The binder covers a largely helical face of CpxP, a periplasmic repressor from Tatumella. On this surface, methionines and other nonpolar side chains lie among positively charged arginines. All structures and binding effects here are predictions and may be mistaken.

Target sequence: MRHIIVIALSSLVFAGQVSAKCDGMMEDKMEQKIPVAADSMAQNSQNHMFDGIELSEQQRQQMRDLMYQARHVRSGMTFSDIEKMHDLETAKDFNESAVRAQVEKMAEIHASEQVEMSKVRHQMYNLLTADQKAVLQKNFELRMENIRSVSRLP

The starting design is a 66-residue minibinder: SVEERLRELTREVEDLEVDAFTSGDPDALAVAQAVLDAIENAEEPDEEVIASANRRLAEHLPGWTP

Computed backbone of the complex, before any changes:
């Protein structure tokens, strides 16, 4: 029974050590592109949405129920999709149109899965108290500053 | 009983699922969900279901103890 410890350690790692260096960064350019070096941090931001938030047992039960419902929504990706990409990439000739069609199908499946995960995060957010939502927002702002800080490093 | 121990394990893996999802650990999330699916699809709750679940968790998750 040590699997909850990860949450506590994650919040300690983000205790603001990086954000203090970057207080002077301008916020008015919300349409700025994220450099490749910071791309993985940006893509992972949603996964850390709830870091540092202490949940009541009632909230944990409600979250278990949400995950149960989400787990019983079928994924669209099949073993056939993986096999088809392999066959296309190992064929004698490269068929760009067939590859594009398969890649677009798999991209649409991935997008649908990401929307479902976003829906679950939304539902979990709505289980939080006002004080917990304020912590969530503060932690998000710290994560955004950390991403901007890495984007400025050479 | 086997049934009681399986319910306790299921609860532990459900907690792992929530923690993995909320902390952004996709490898832990995938293992937790696969184990829960295997438990739900088992015909009979027996010692092998518990042992198989714990073995699978230990193989993919450092620090998992049965």
């Amino acid at each position: 029974m040590r699997h909850i410890i990860v949450i506590a350690l994650s919040s300690l790692v983000f205790a603001g050590q990086v954000s203090a260096k970057c207080d002077g960064m301008m916020e008015d350019k919300m349409e700025q592109k994220i450099p490749v070096a910071a791309d993985s941090m940006a893509q992972n931001s949603q996964n850390h949405m709830f870091d540092g938030i202490e949940l009541s047992e009632q909230q944990r039960q409600q979250m278990r129920d949400l995950m149960y419902q989400a787990r019983h929504v079928r994924s669209g990706m099949t073993f056939s999709d993986i096999e088809k990409m392999h066959d296309l990439e190992t064929a004698k000739d490269f068929n760009e149109s067939a590859v594009r069609a398969q890649v677009e199908k798999m991209a649409e499946i991935h997008a649908s899965e990401q929307v479902e995960m976003s829906k679950v995060r939304h539902q979990m957010y709505n289980l939080l108290t006002a004080d917990q939502k304020a912590v969530l927002q503060k932690n998000f702002e710290l994560r955004m500053e950390n991403i901007r800080s890495v984007s400025r490093l050479p | 009983s086997v049934e009681e121990r399986l319910r306790e394990l299921t609860r532990e893996v459900e907690d792992l699922e929530v923690d993995a999802f909320t902390s952004g650990d996709p490898d832990a999330l995938a293992v937790a969900q696969a184990v829960l699916d295997a438990i739900e699809n088992a015909e009979e709750p027996d010692e092998e279901v518990i042992a198989s679940a714990n073995r699978r968790l230990a193989e993919h998750l450092p620090g998992w103890t049965p």

Its first helix makes most of the contacts. Binder D15 and D19 form salt bridges with target R60, E17 pairs with target R71, and V18, F21 and T22 meet nonpolar side chains. Each mutant is built from the working design, the best so far, and compared with it. Swaps always refer to the binder.

## Mutant 1

F21Q and T22N in helix 1, with L29F in helix 2, are predicted to be damaging. F21 lies against target M67, M117, V120, R121 and M124, whereas glutamine only grazes the surface. N22 keeps the contact with target F50, and F29 gains one with target M67. The lost packing at 21 may outweigh that gain, and the starting design stays.

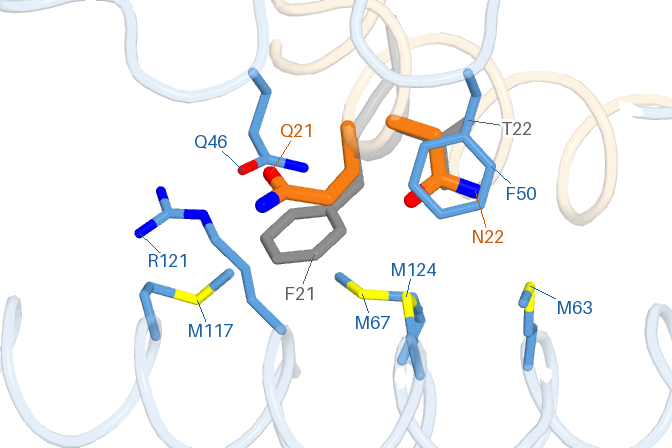
F21Q and T22N near target F50, M67, M117 and R121, with old side chains gray, new ones orange and target residues blue. In every panel, a dashed line is a polar contact in that particular model; a bond that most other predictions lack is treated as absent in the text.

## Mutant 2

T22F alone is expected to enhance affinity. Threonine reaches only target F50, but phenylalanine also meets M49, R121, M124, Y125 and L136. The binder shifts, losing a backbone hydrogen bond to target N47. Burying a large ring among mostly nonpolar groups probably more than repays this loss. The mutant becomes the working design.

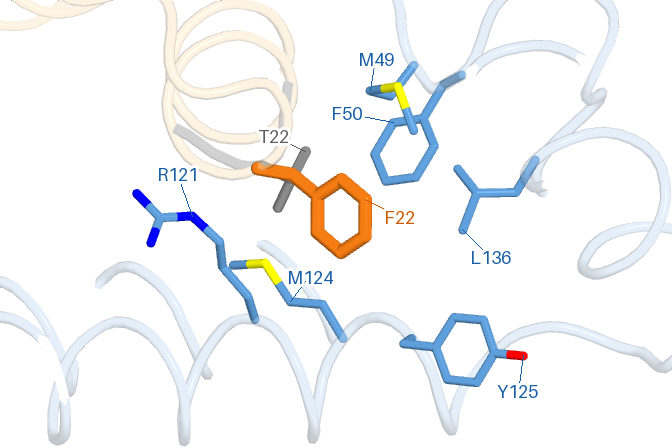
T22F among target M49, F50, M124 and Y125, with the old binder laid onto the new pose.

## Mutant 3

The combination of E8R and S23D in helix 1 and P26D in helix 2 is predicted to be advantageous. Like serine, D23 hydrogen-bonds to target R143 and the backbone of M49, but in a shifted pose it adds a hydrogen bond to H48 and a salt bridge with R143. Positions 8 and 26 make little or no contact, so D23 is the likeliest contributor, though it is not tested alone. All three swaps are kept.

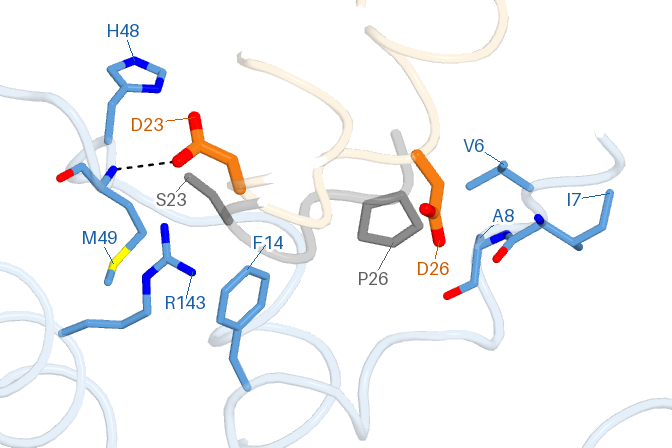
S23D and P26D, with target H48, M49 and R143.

## Mutant 4

With V13A in helix 1, S52D in helix 3 and W64Y in a loop, the mutant is expected to be a weaker binder. None of these positions touches the target steadily, before or after, so the contacts offer no explanation. The swaps are discarded.

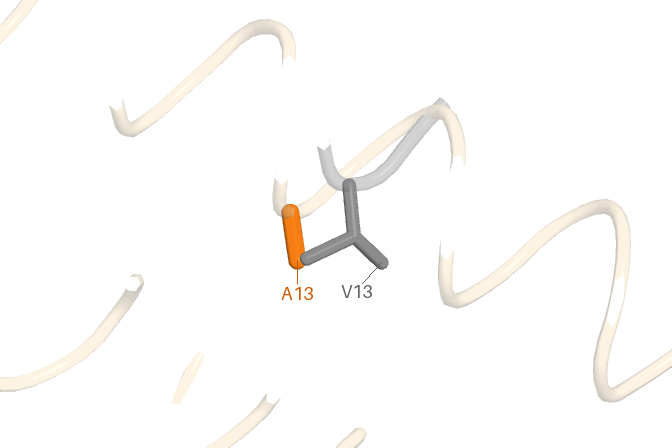
V13A, with no target residue close enough to draw.

## Mutant 5

R11V in helix 1, D23M and D26M are predicted to be highly damaging. V11 removes a positive charge from beside target R64, and M26 reaches target L12. M23 still touches target H48, M49 and R143 but loses every hydrogen bond and the salt bridge, suggesting that packing is a poor substitute there. The working design stands.

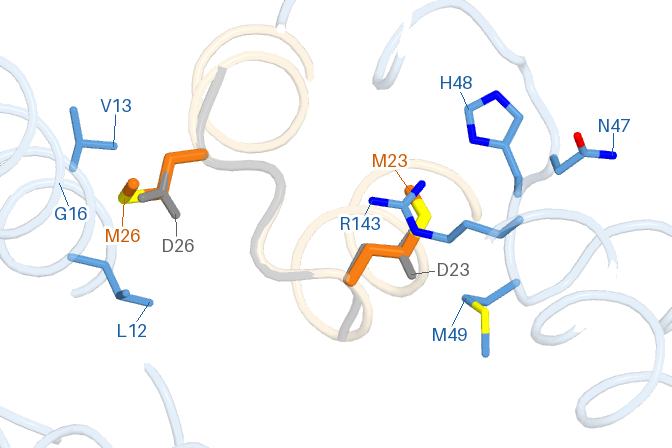
D23M and D26M near target L12, H48, M49 and R143, with the old binder laid onto the new pose.

## Mutant 6

Together, R11I, F21W and the helix 2 swap L36I are expected to reduce affinity. Tryptophan keeps the partners of F21 and hydrogen-bonds to target S10, while I36 rests on target R71. However, I11 nearly loses target R64, and the shifted binder draws F22 away from target M49 and R121. The bulkier ring may disturb its neighbor's fit. Nothing is carried forward.

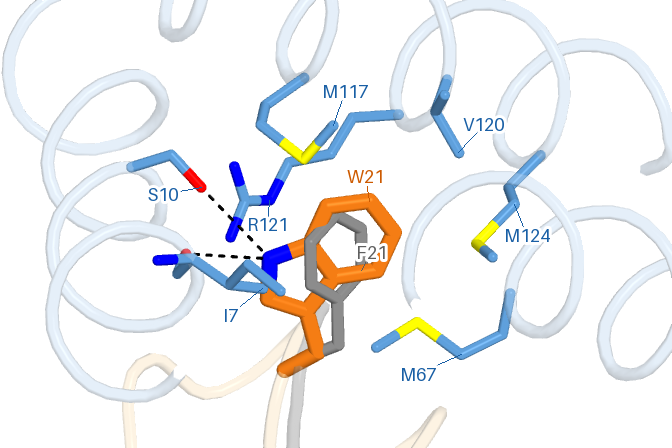
F21W beside target S10, M67, M117 and R121.

## Mutant 7

W64Y on its own is predicted to be tolerated, with essentially no change. Neither ring makes steady contact from this loop, which points to V13A or S52D as the liability in mutant 4. The working design retains W64.

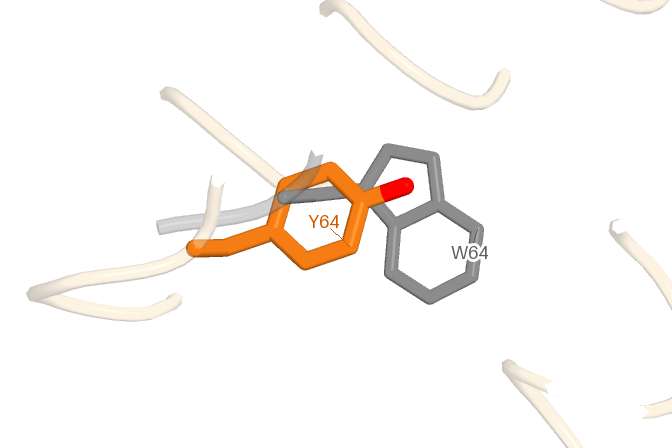
W64Y, with no target residue within drawing range.

## Mutant 8

F21I, the loop swap D25L and the helix 2 swap D37F are expected to give a much weaker binder. Isoleucine holds target M67 and M117 but loses V120, M124 and packing against R121. Positions 25 and 37 remain peripheral. As the pose moves, binder D15 trades its salt bridge from target R64 to R60. Reduced packing at 21, with no charge pair to compensate, may contribute. The mutant is dropped.

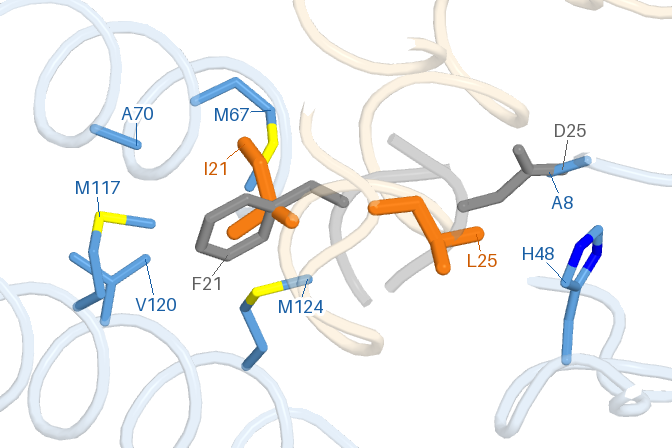
F21I and D25L, with target H48, M67 and M117.

## Mutant 9

Restoring the original residues through F22T, D23S and D26P is predicted to be damaging. T22 again reaches only target F50, and S23 forms none of the aspartate's bonds in the altered pose. This agrees with mutants 2 and 3, and the working design is unchanged.

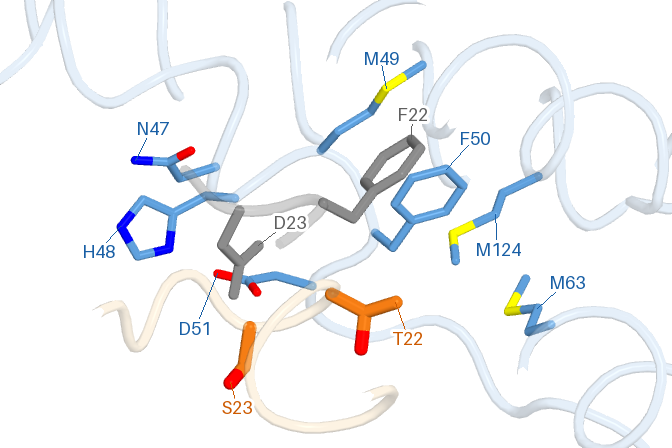
F22T and D23S near target H48, M49, F50 and M124.

## Mutant 10

A large drop in affinity is expected from E17D, D23A and the helix 2 swap Q33L. The shorter D17 keeps its salt bridge with target R71, and L33 now leans on that arginine. Alanine, lacking a polar side chain, gives up the bonds to target H48, M49 and R143. This is a plausible cause, although the whole binder also moves. The swaps are set aside.

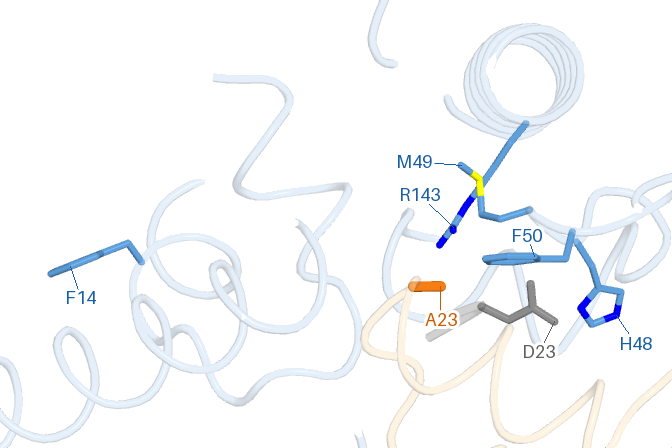
D23A beside target H48, M49 and R143.

## Mutant 11

V18I, F21W and D37I are predicted to be severely damaging. V18 nestles among target M63, R64, M67 and M124, whereas I18 touches only R60 and M63. W21 loses target V120, F22 again leaves target M49 and R121, and I37 merely brushes the surface. Two enlarged side chains on one helical face may prevent close seating. None is adopted.

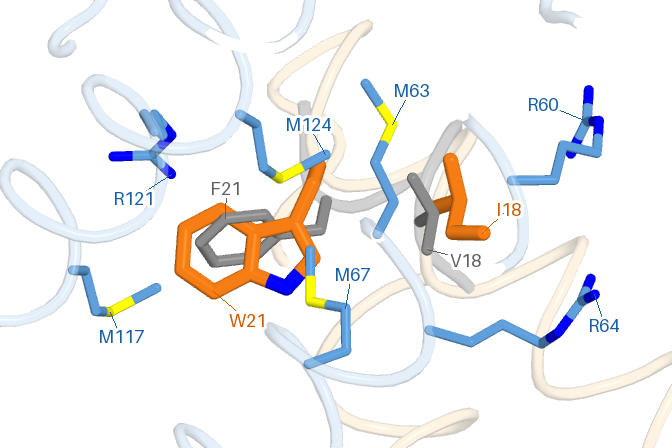
V18I and F21W facing target R60, M63, M67 and M124.

## Mutant 12

The mutant carrying F21D, A32V in helix 2 and W64Y is expected to be a stronger binder. Aspartate gives up target M117, V120 and M124 but stays against M67 and forms a salt bridge with R121. Binder E14 and E40 gain salt bridges to target R71, although F22 loses some packing.

Charge pairing may therefore replace the ring's broad contact, an option the neutral Q21 lacks. V32 and Y64 make no steady contact, and W64Y alone is neutral, but an indirect effect of A32V remains possible. All three enter the working design.

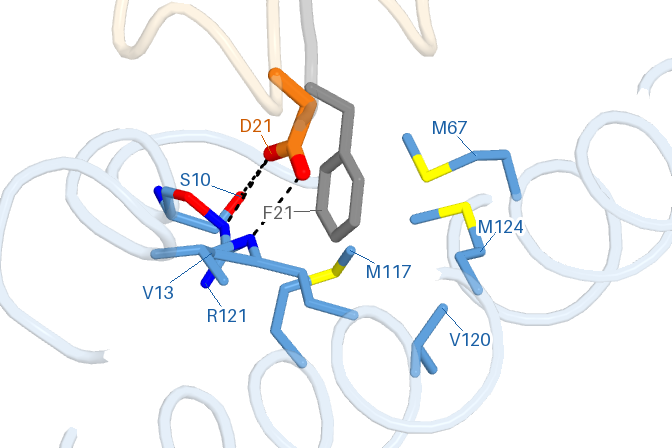
F21D with target M67, M117, R121 and M124.

## Mutant 13

D21F, F22L and D23A are expected to reduce affinity. F21 recovers its nonpolar partners at the cost of the salt bridge to target R121. L22 keeps target F50 and M124 but loses F14, and A23 forfeits its hydrogen bonds. The restored packing apparently cannot cover these losses, and the working design stays.

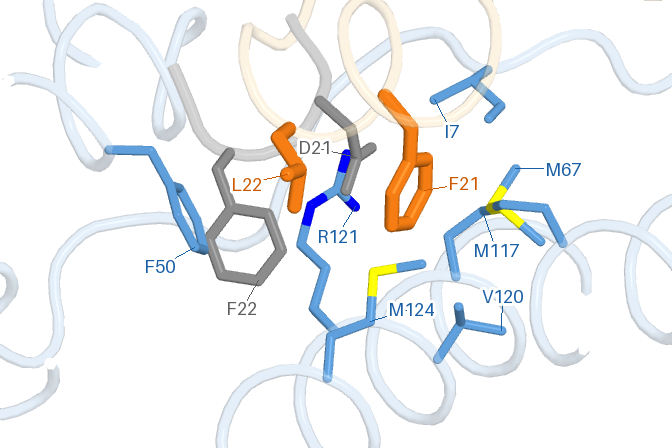
D21F and F22L among target F50, M67, R121 and M124.

## Mutant 14

The set D15A, V18I and Q33H is predicted to be very damaging, and is discarded. No reliable bound arrangement emerges, so the new contacts are unknown. In the working design, D15 pairs with target R64, V18 sits among three target methionines, and Q33 touches target I7. Losing the charge and crowding the methionines could both matter.

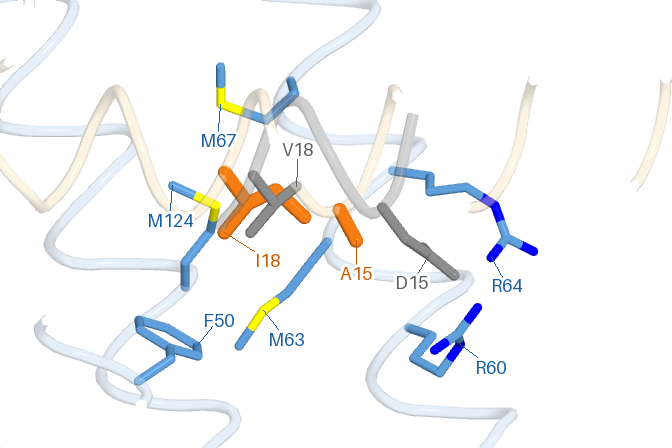
D15A and V18I, with target R60, M63, R64 and M67.

## Mutant 15

With D21V, D23L and Q33V, the binder is expected to be far weaker. V21 contacts target M67, A70 and M124, L23 contacts M49 and R143, and V33 loses I7. The salt bridge at 21 and the hydrogen bonds at 23 disappear, which suggests that these aliphatic groups cannot replace them. The swaps are not kept.

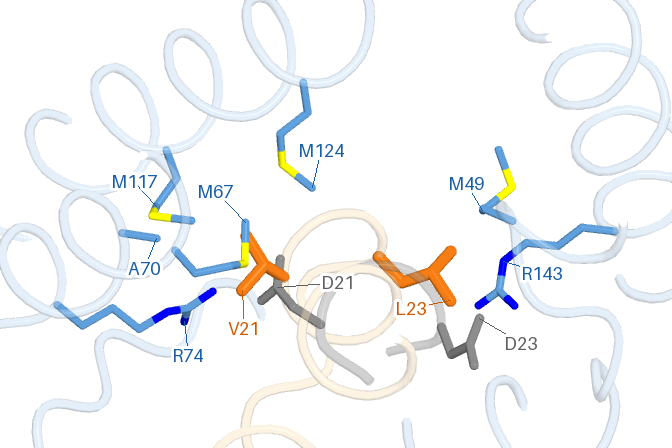
D21V and D23L near target M49, M67, M124 and R143.

## Mutant 16

Q33L alone is predicted to be damaging. Its contact moves from target I7 to V6, and the pose shifts. Binder D23 regains its salt bridge with target R143, but L36 leaves target R71 and E40 loses its hydrogen bond to target H72. Glutamine may help position helix 2, and it is retained.

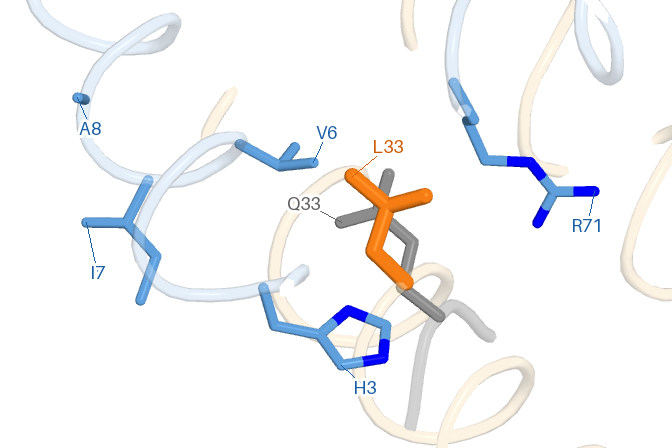
Q33L near target V6, I7 and R71.

## What the target wants

Mutant 12 is the best design overall, with a confidently modelled interface, and is expected to be a much stronger binder than the starting design.

Final sequence: SVEERLRRLTREVEDLEVDADFDGDDDALAVVQAVLDAIENAEEPDEEVIASANRRLAEHLPGYTP

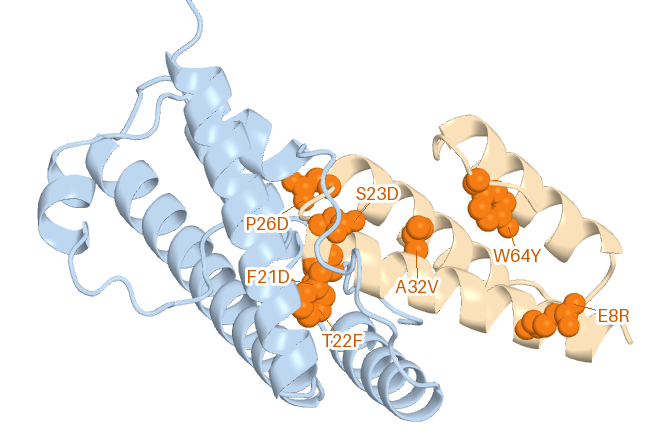
The final complex, with the target pale blue, the binder pale orange and side chains that differ from the start as orange spheres.

The predictions favor a compact nonpolar center surrounded by acids. Binder position 22 prefers phenylalanine against target F50 and M124, the one gain isolated by a single swap. Position 18 appears to suit valine among target M63, M67 and M124, since both mutants with isoleucine there fare badly.

Aspartate is favored at binder position 21, opposite target R121, and at 23, beside target H48, M49 and R143, though this evidence comes from combined swaps. Binder E14, D15, E17, D19 and E40 complement target R60, R64 and R71, and glutamine is preferred to leucine at 33.

The predictions argue against added bulk at 18 or 21, a small side chain at 22, and exchanging the aspartates at 15, 21 or 23 for nonpolar residues.